# Side-chain substitutions in a minibinder against a mobilization protein

The target is the mobilization protein of Ligilactobacillus acidipiscis, or possibly one domain of it.

Target sequence: MVLRLQRTQINFRLDETEYQKLTTSARAYGLTPSKYAQKLALDSRLVRPRLLPEKQQAAVRQLQGIGNNLNQIAKTAHIDPESVTADELQQLRLAVQKTWQLLK

Starting binder: EDDRKEFFEELREMLKALDKLEKLLQEKKGRNEIIKKFKEAYKLYKKASKGLFDFFKEEARSQDDDYKEGERFLPKEGPEWMIDFFFDFIEFPD

Nothing here was measured experimentally; all structures and binding effects are computational predictions.

## Round 1

The Leu11→Val + Leu52→Trp + Pro75→Gln variant is predicted to be a weaker binder than the starting design, which remains the reference. Originally, binder Leu11 rests on target Val96 and Trp100, binder Leu52 meets target Leu63 and Leu103, and the loop proline has no stable contact. The variant cannot be placed reliably. Shortening one hydrophobic anchor while enlarging another may spoil the fit.

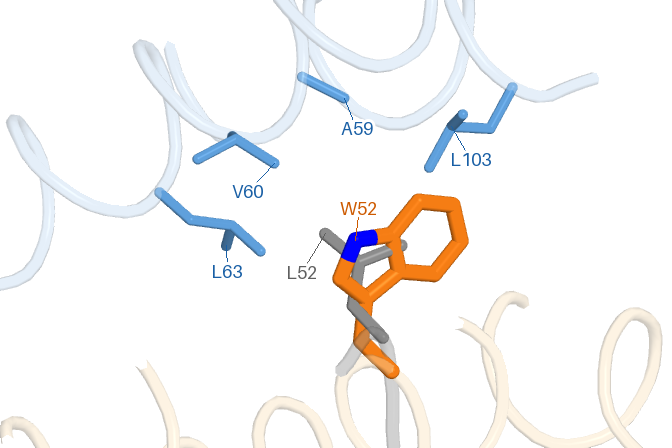
Leu52→Trp is laid onto the earlier pose near target Val60, Leu63 and Leu103, with the old side chain gray, the new one orange and target residues blue. The close-ups each come from a single predicted structure, whose polar contacts are dashed; only those that persist from model to model count as bonds in the text.

## Round 2

Predicted engagement of the target intensifies with Ile35→Leu + Ala60→Tyr + Tyr67→Gln, making this the new reference. In the binder's second helix, Ile35 only grazes target Ala77, whereas leucine, branching farther out, settles against Ala77 and His78. That plausibly outweighs losing position 60's backbone hydrogen bond to target Arg50 and position 67's faint contact with target Arg45. The pose also moves, so the credit is uncertain.

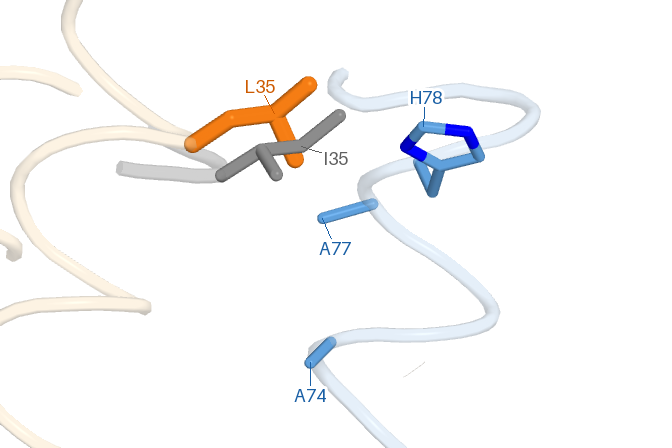
Ile35→Leu is shown on the new pose beside target Ala74, Ala77 and His78.

## Round 3

Computed affinity goes down for Glu59→Gln + Phe92→His, so the reference stays. Binder position 59 merely trades a marginal contact with target Pro49 for one with Gln56. In the binder's tail, Phe92 lies against target Ala74, and histidine loses that contact. A more polar ring probably suits the alanine's methyl group less well.

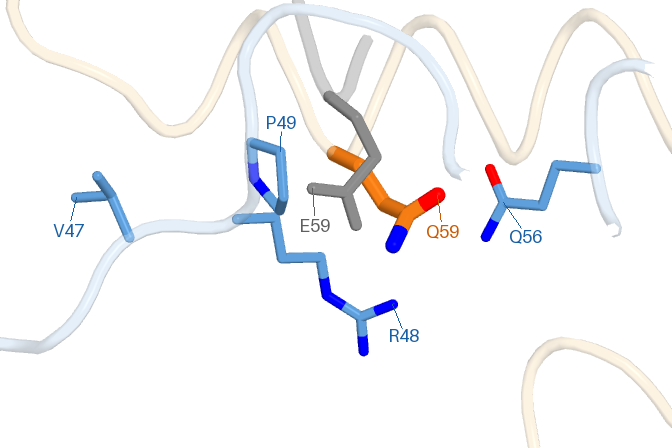
Glu59→Gln appears near target Val47, Pro49 and Gln56.

## Round 4

The model gives essentially unaltered binding for Glu1→Gln + Leu15→Met, and neither is kept. The binder's first residue has no lasting contact either way. In its first helix, Met15 retains leucine's packing against target Val96 and Gln97 but lets go of Arg93. Another flexible, nonpolar side chain seems acceptable here.

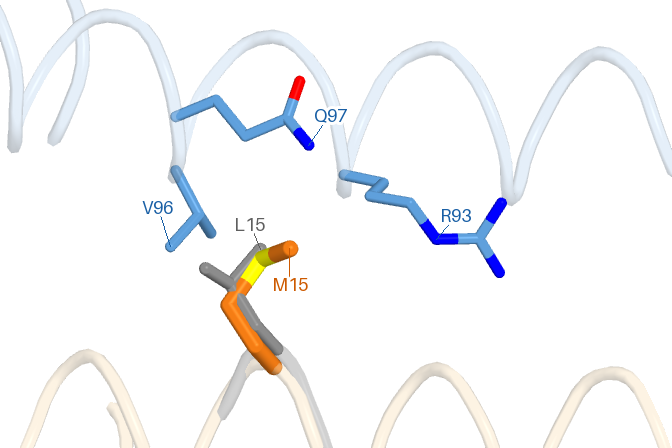
Leu15→Met faces target Arg93, Val96 and Gln97.

## Round 5

Leu18→Ile + Ile34→Val improves predicted binding, and both carry forward. In the previous reference, binder Leu18 contacts target Leu92; isoleucine also reaches Leu89 and Arg93. The smaller Val34 loosens the binder's hold on target Pro81. As the pose adjusts, binder Leu11 gains target Thr99, and binder Arg31 hydrogen-bonds to the backbone of target Ile79. Broader packing along the first helix is a likely, though unisolated, cause.

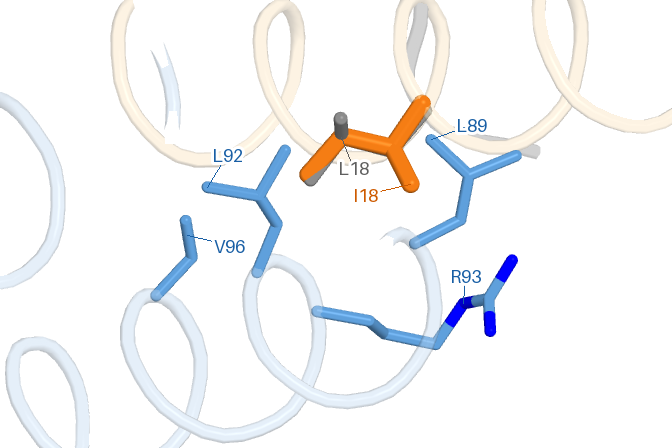
Leu18→Ile sits among target Leu89, Leu92, Arg93 and Val96.

## Round 6

The Lys37→Thr + Phe89→Val variant is a stronger binder in the prediction and becomes the reference. Binder position 37 has no persistent contact before or after, and Val89 only brushes target Asn71, where phenylalanine had no regular partner. The pose moves and binder Arg31 loses its bond to target Ile79. These contacts do not explain the gain.

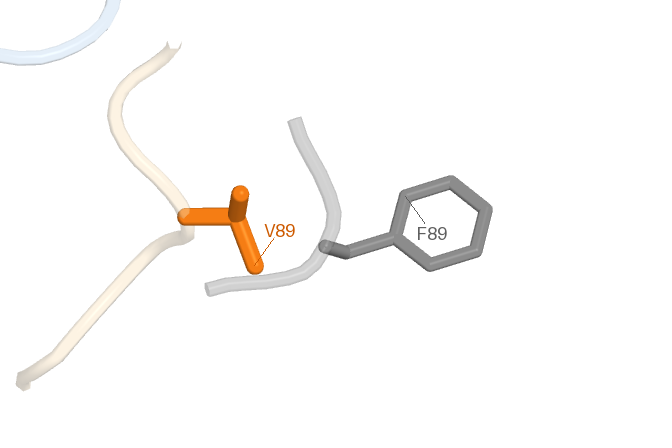
Phe89→Val is shown on the new pose, with no target residue close enough to draw.

## Round 7

With Phe8→Leu + Asp64→Phe, modelled engagement wanes, and the reference holds. Binder Leu8 meets the same target residues as phenylalanine: Trp100, Leu103 and Lys104. Loop position 64 has no consistent partner in either form here. Leucine may cover the tryptophan less effectively than an aromatic ring, although the second substitution could also matter.

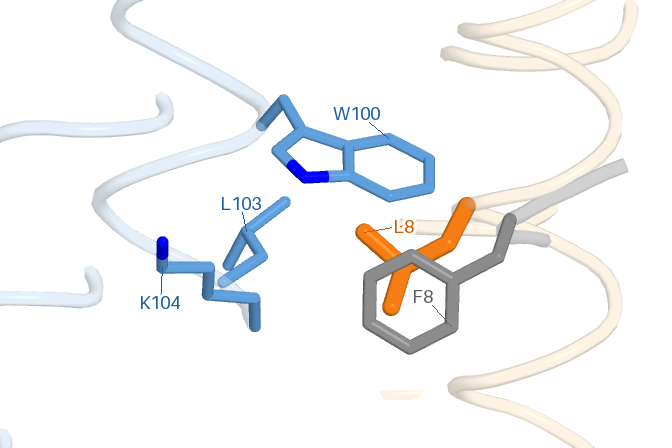
Phe8→Leu is shown on the new pose against target Trp100, Leu103 and Lys104.

## Round 8

Predicted affinity falls for Phe8→Leu + Phe85→Arg, so both are dropped. Leu8 again keeps its neighbours. In the binder's third helix, Phe85 leans on target Gln64, a contact arginine gives up. Leu8 is common to this setback and the last, which strengthens the case for phenylalanine without proving it.

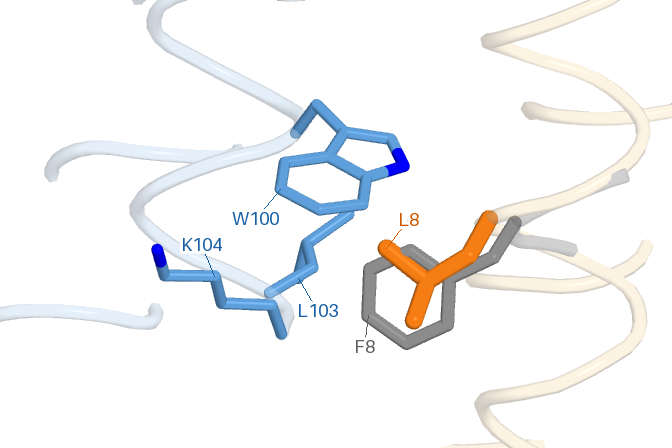
Phe8→Leu is shown on this variant's pose beside target Trp100, Leu103 and Lys104.

## Round 9

Modelling points to impaired binding for Glu1→Asp + Arg4→Glu + Glu71→Lys, leaving the reference in place. Binder positions 1 and 71 stay clear of the interface. Binder Arg4 donates a hydrogen bond to the backbone of target Leu103; glutamate cannot, and instead forms a salt bridge with target Arg50 in a shifted pose. The new charge pair apparently fails to compensate.

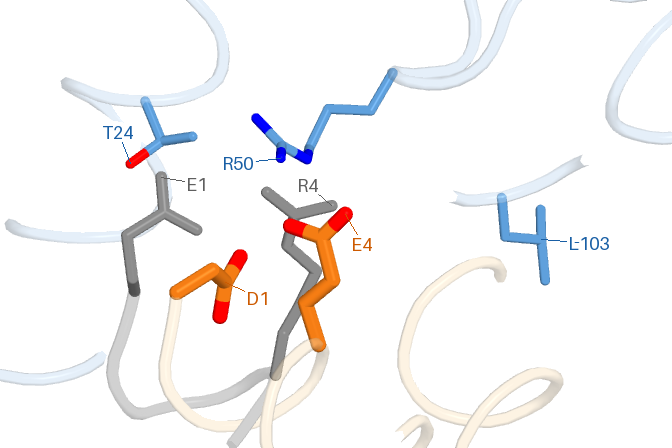
Arg4→Glu and Glu1→Asp are shown on the new pose with target Thr24, Arg50 and Leu103.

## Round 10

Phe7→Asn + Ser62→Gly is expected to weaken binding and is not adopted. Binder Phe7 presses against target Leu103, but the small, polar asparagine does not, and binder Arg4's hydrogen bond to that leucine disappears too. Uncovering this hydrophobic spot is the likeliest cost. Position 62 has no stable target partner, though glycine could loosen the binder's second helix.

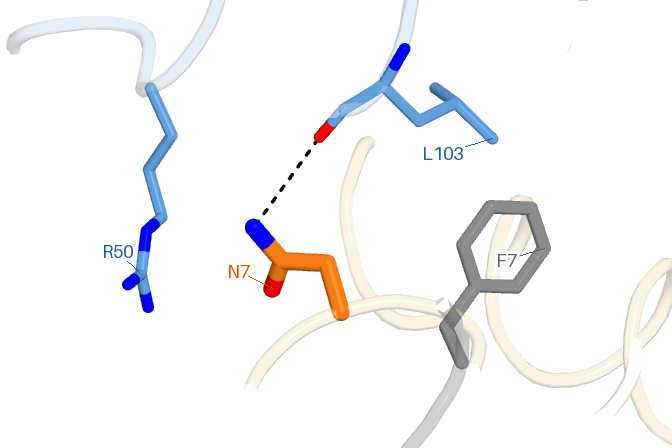
Phe7→Asn is shown on the new pose near target Arg50 and Leu103.

## Round 11

The Glu58→Tyr + Pro93→Lys variant is computed to bind more weakly than the reference, which is retained. Neither residue at binder position 58 holds onto the target, and Lys93 loses proline's light touch on target His78. The contacts explain little, though removing proline may leave the binder's tail floppier.

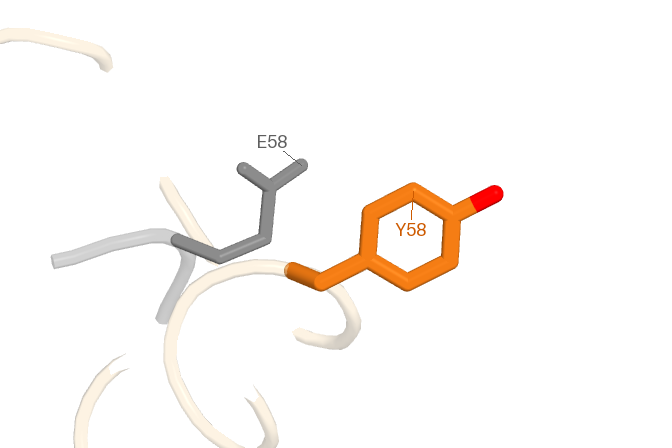
Glu58→Tyr is shown on the new pose, with no target residue close enough to draw.

## Round 12

Engagement by the Phe55→Tyr + Asp94→Gln variant strengthens in the model, and it takes over as the reference. Binder Tyr55 loses phenylalanine's glancing contact with target Leu51, and terminal position 94 remains unengaged. However, the pose shifts and binder Tyr60 now lies against target Arg50. Aromatic rings pair well with arginine, so the benefit may be indirect.

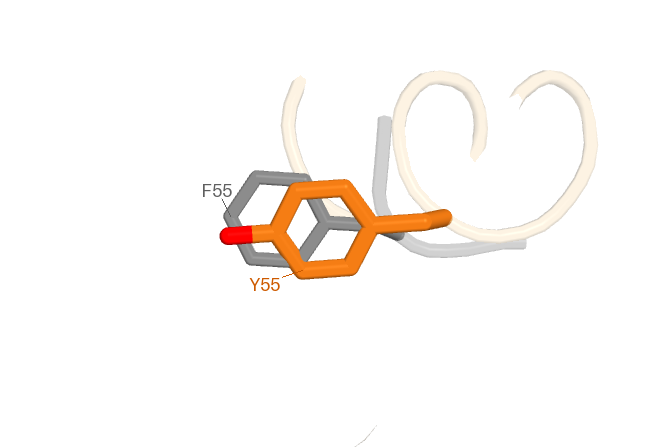
Phe55→Tyr is shown on the new pose, with no target residue close enough to draw.

## Round 13

Computed affinity drops sharply for Leu15→His + Ile18→Leu + Asp84→Asn, and the reference stands. Binder His15 gains a hydrogen bond to target Gln97 but abandons Val96, which both leucine and methionine cover. Returning to Leu18 forfeits target Leu89, and binder Asp19 loses its salt bridge to target Arg93. Position 84 stays unengaged. A new hydrogen bond seems poor payment for disrupting this largely nonpolar patch.

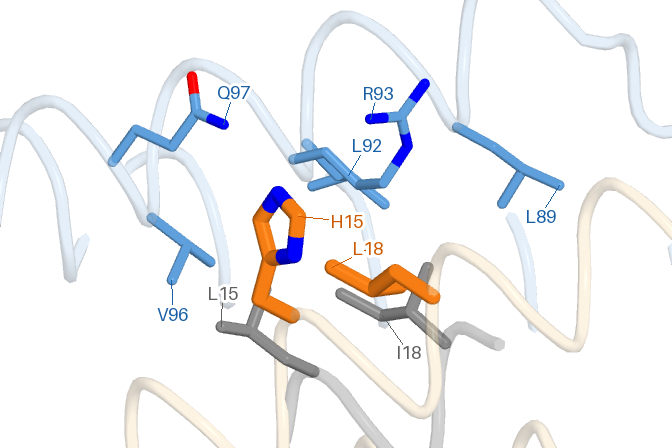
Ile18→Leu and Leu15→His face target Leu89, Leu92, Arg93, Val96 and Gln97.

## Round 14

The prediction for Arg31→Lys + Phe73→Glu is roughly unchanged binding, so the reference is kept. Here binder Arg31 hydrogen-bonds to the backbones of target His78 and Ile79 and packs against His78 and Pro81. Lysine preserves all but the Ile79 bond, suggesting that another long, positive donor can serve at this helix end. Binder position 73 just swaps a fleeting contact with target Leu46 for one with Leu51.

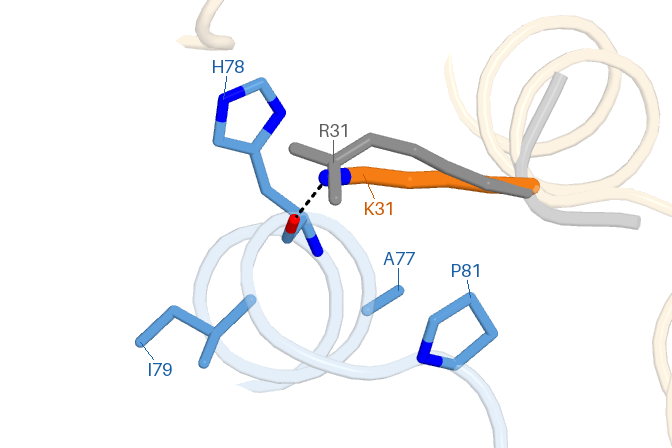
Arg31→Lys lies beside target His78, Ile79 and Pro81.

## Round 15

Arg31→Phe + Phe56→Leu + Tyr60→His greatly weakens predicted binding, and none is carried forward. Binder Phe31 still meets target Pro81 but, unlike arginine or lysine, offers no hydrogen bond to the target's backbone. Binder Leu56 keeps target Leu52 and Gln56 while losing Val60. Binder His60 stays against target Arg50 and adds a bond to its backbone. The losses at 31 and 56 are the likelier causes.

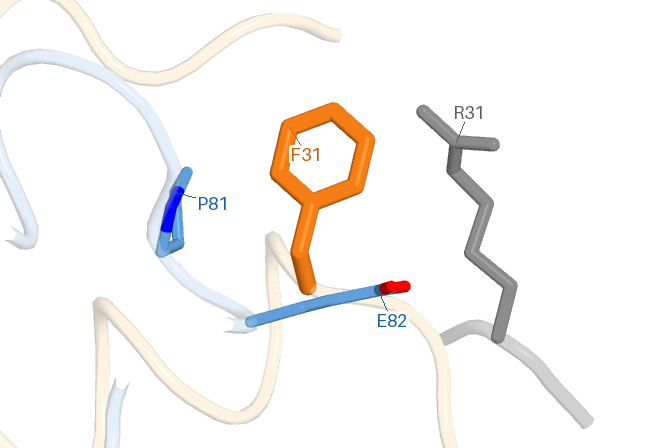
Arg31→Phe is shown on the new pose near target Pro81 and Glu82.

## Round 16

The Leu11→Asn + Asp88→Ser variant is predicted to be a far weaker binder, and the reference is unchanged. Binder Leu11 nestles among target Val96, Thr99 and Trp100, while Asp88 has no regular contact. The variant yields no trustworthy pose, as happened with Val11. Neither substitution was tried alone, but both results suggest this spot needs leucine's nonpolar reach.

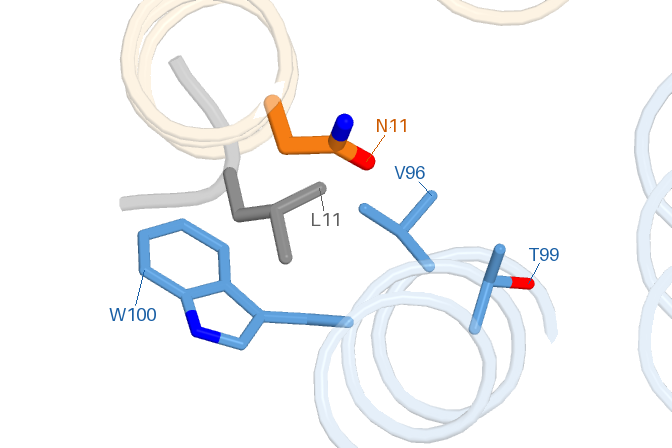
Leu11→Asn is shown with target Val96, Thr99 and Trp100.

## Round 17

Modelled engagement fades markedly with Asp19→Tyr + Gly70→Val + Phe73→Leu, so the reference remains. Binder Tyr19 touches target Arg93 but cannot reproduce aspartate's salt bridge. In the binder's loop, Val70 newly skims target Leu52, and Leu73 loses a faint contact with target Leu46. The shifted pose also separates binder Tyr60 from target Arg50. Both the lost charge pair and a loop deprived of glycine's flexibility could contribute.

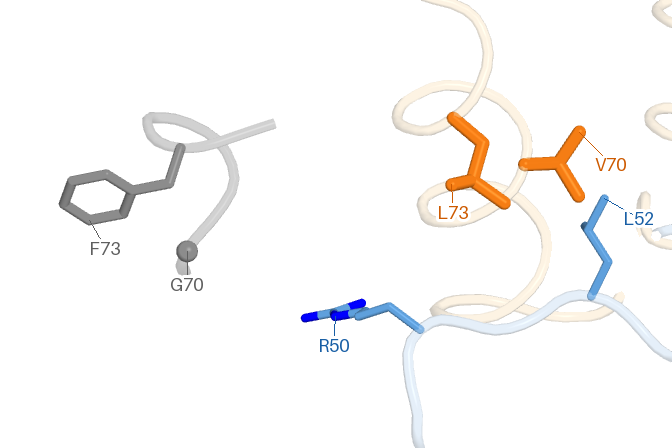
Phe73→Leu and Gly70→Val are shown on the new pose near target Arg50 and Leu52.

## Round 18

Predicted affinity stays about level for Phe38→Ile + Leu52→Phe, and the pair is not kept. Binder Ile38 retains target Ile73 and gains Ala74 but loses Leu70 and Ala77. Binder Phe52 extends beyond target Leu103 to Leu51, Ala59, Val60 and Leu63. Gains and losses may cancel, though the pose is different. An aromatic ring seems tolerable at 52, so round 1 cannot be blamed simply on having one there.

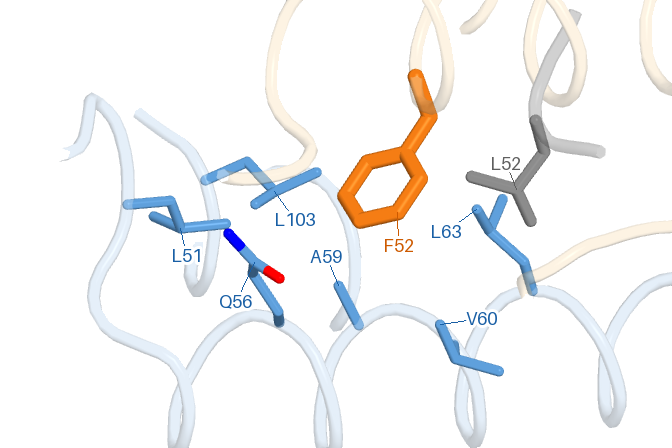
Leu52→Phe sits among target Leu51, Ala59, Val60, Leu63 and Leu103.

## What the predictions favor

The best design is the round 12 variant, with a confidently modelled interface and far stronger predicted binding than the start. It carries Leu18→Ile + Ile34→Val + Ile35→Leu + Lys37→Thr + Phe55→Tyr + Ala60→Tyr + Tyr67→Gln + Phe89→Val + Asp94→Gln.

Final binder: EDDRKEFFEELREMLKAIDKLEKLLQEKKGRNEVLKTFKEAYKLYKKASKGLFDYFKEEYRSQDDDQKEGERFLPKEGPEWMIDFFFDVIEFPQ

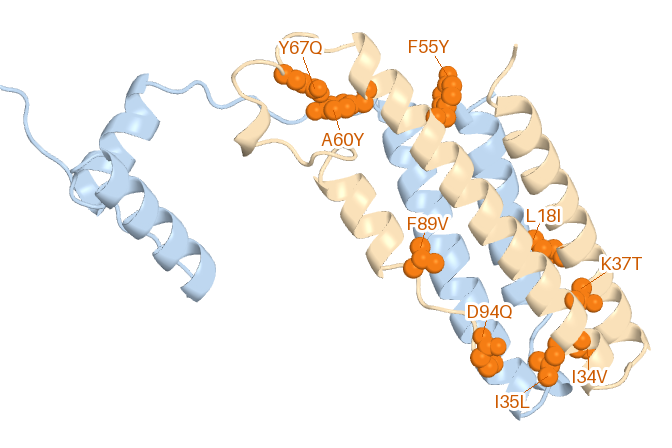
The final complex has the target in pale blue, the binder in pale orange and side chains that differ from the start as orange spheres.

Because the substitutions came in groups, individual preferences are inferences. Along the binder's first helix, the predictions favor a hydrophobic stripe against target Leu89, Leu92, Val96, Trp100 and Leu103: phenylalanine at 7 and 8, leucine at 11, leucine or methionine at 15, and isoleucine at 18. At its edges, binder Asp19 and Glu22 pair with target Arg93, and binder Arg4 bonds to the backbone of target Leu103.

On the second helix, they favor arginine or lysine at 31 for the backbone of target His78, leucine at 35 for target Ala77 and His78, and aromatic rings at 56 and 60 for target Val60 and Arg50 respectively. Binder Phe38 and the untested Tyr45 cover the target helix from Leu63 to Ala77, while binder Phe85 and Phe92 add packing on target Gln64 and Ala74.

The changes to avoid, by these predictions, are shortening the hydrophobic anchors or making them polar, removing the acid at 19, and losing the hydrogen-bond donors at 4 and 31.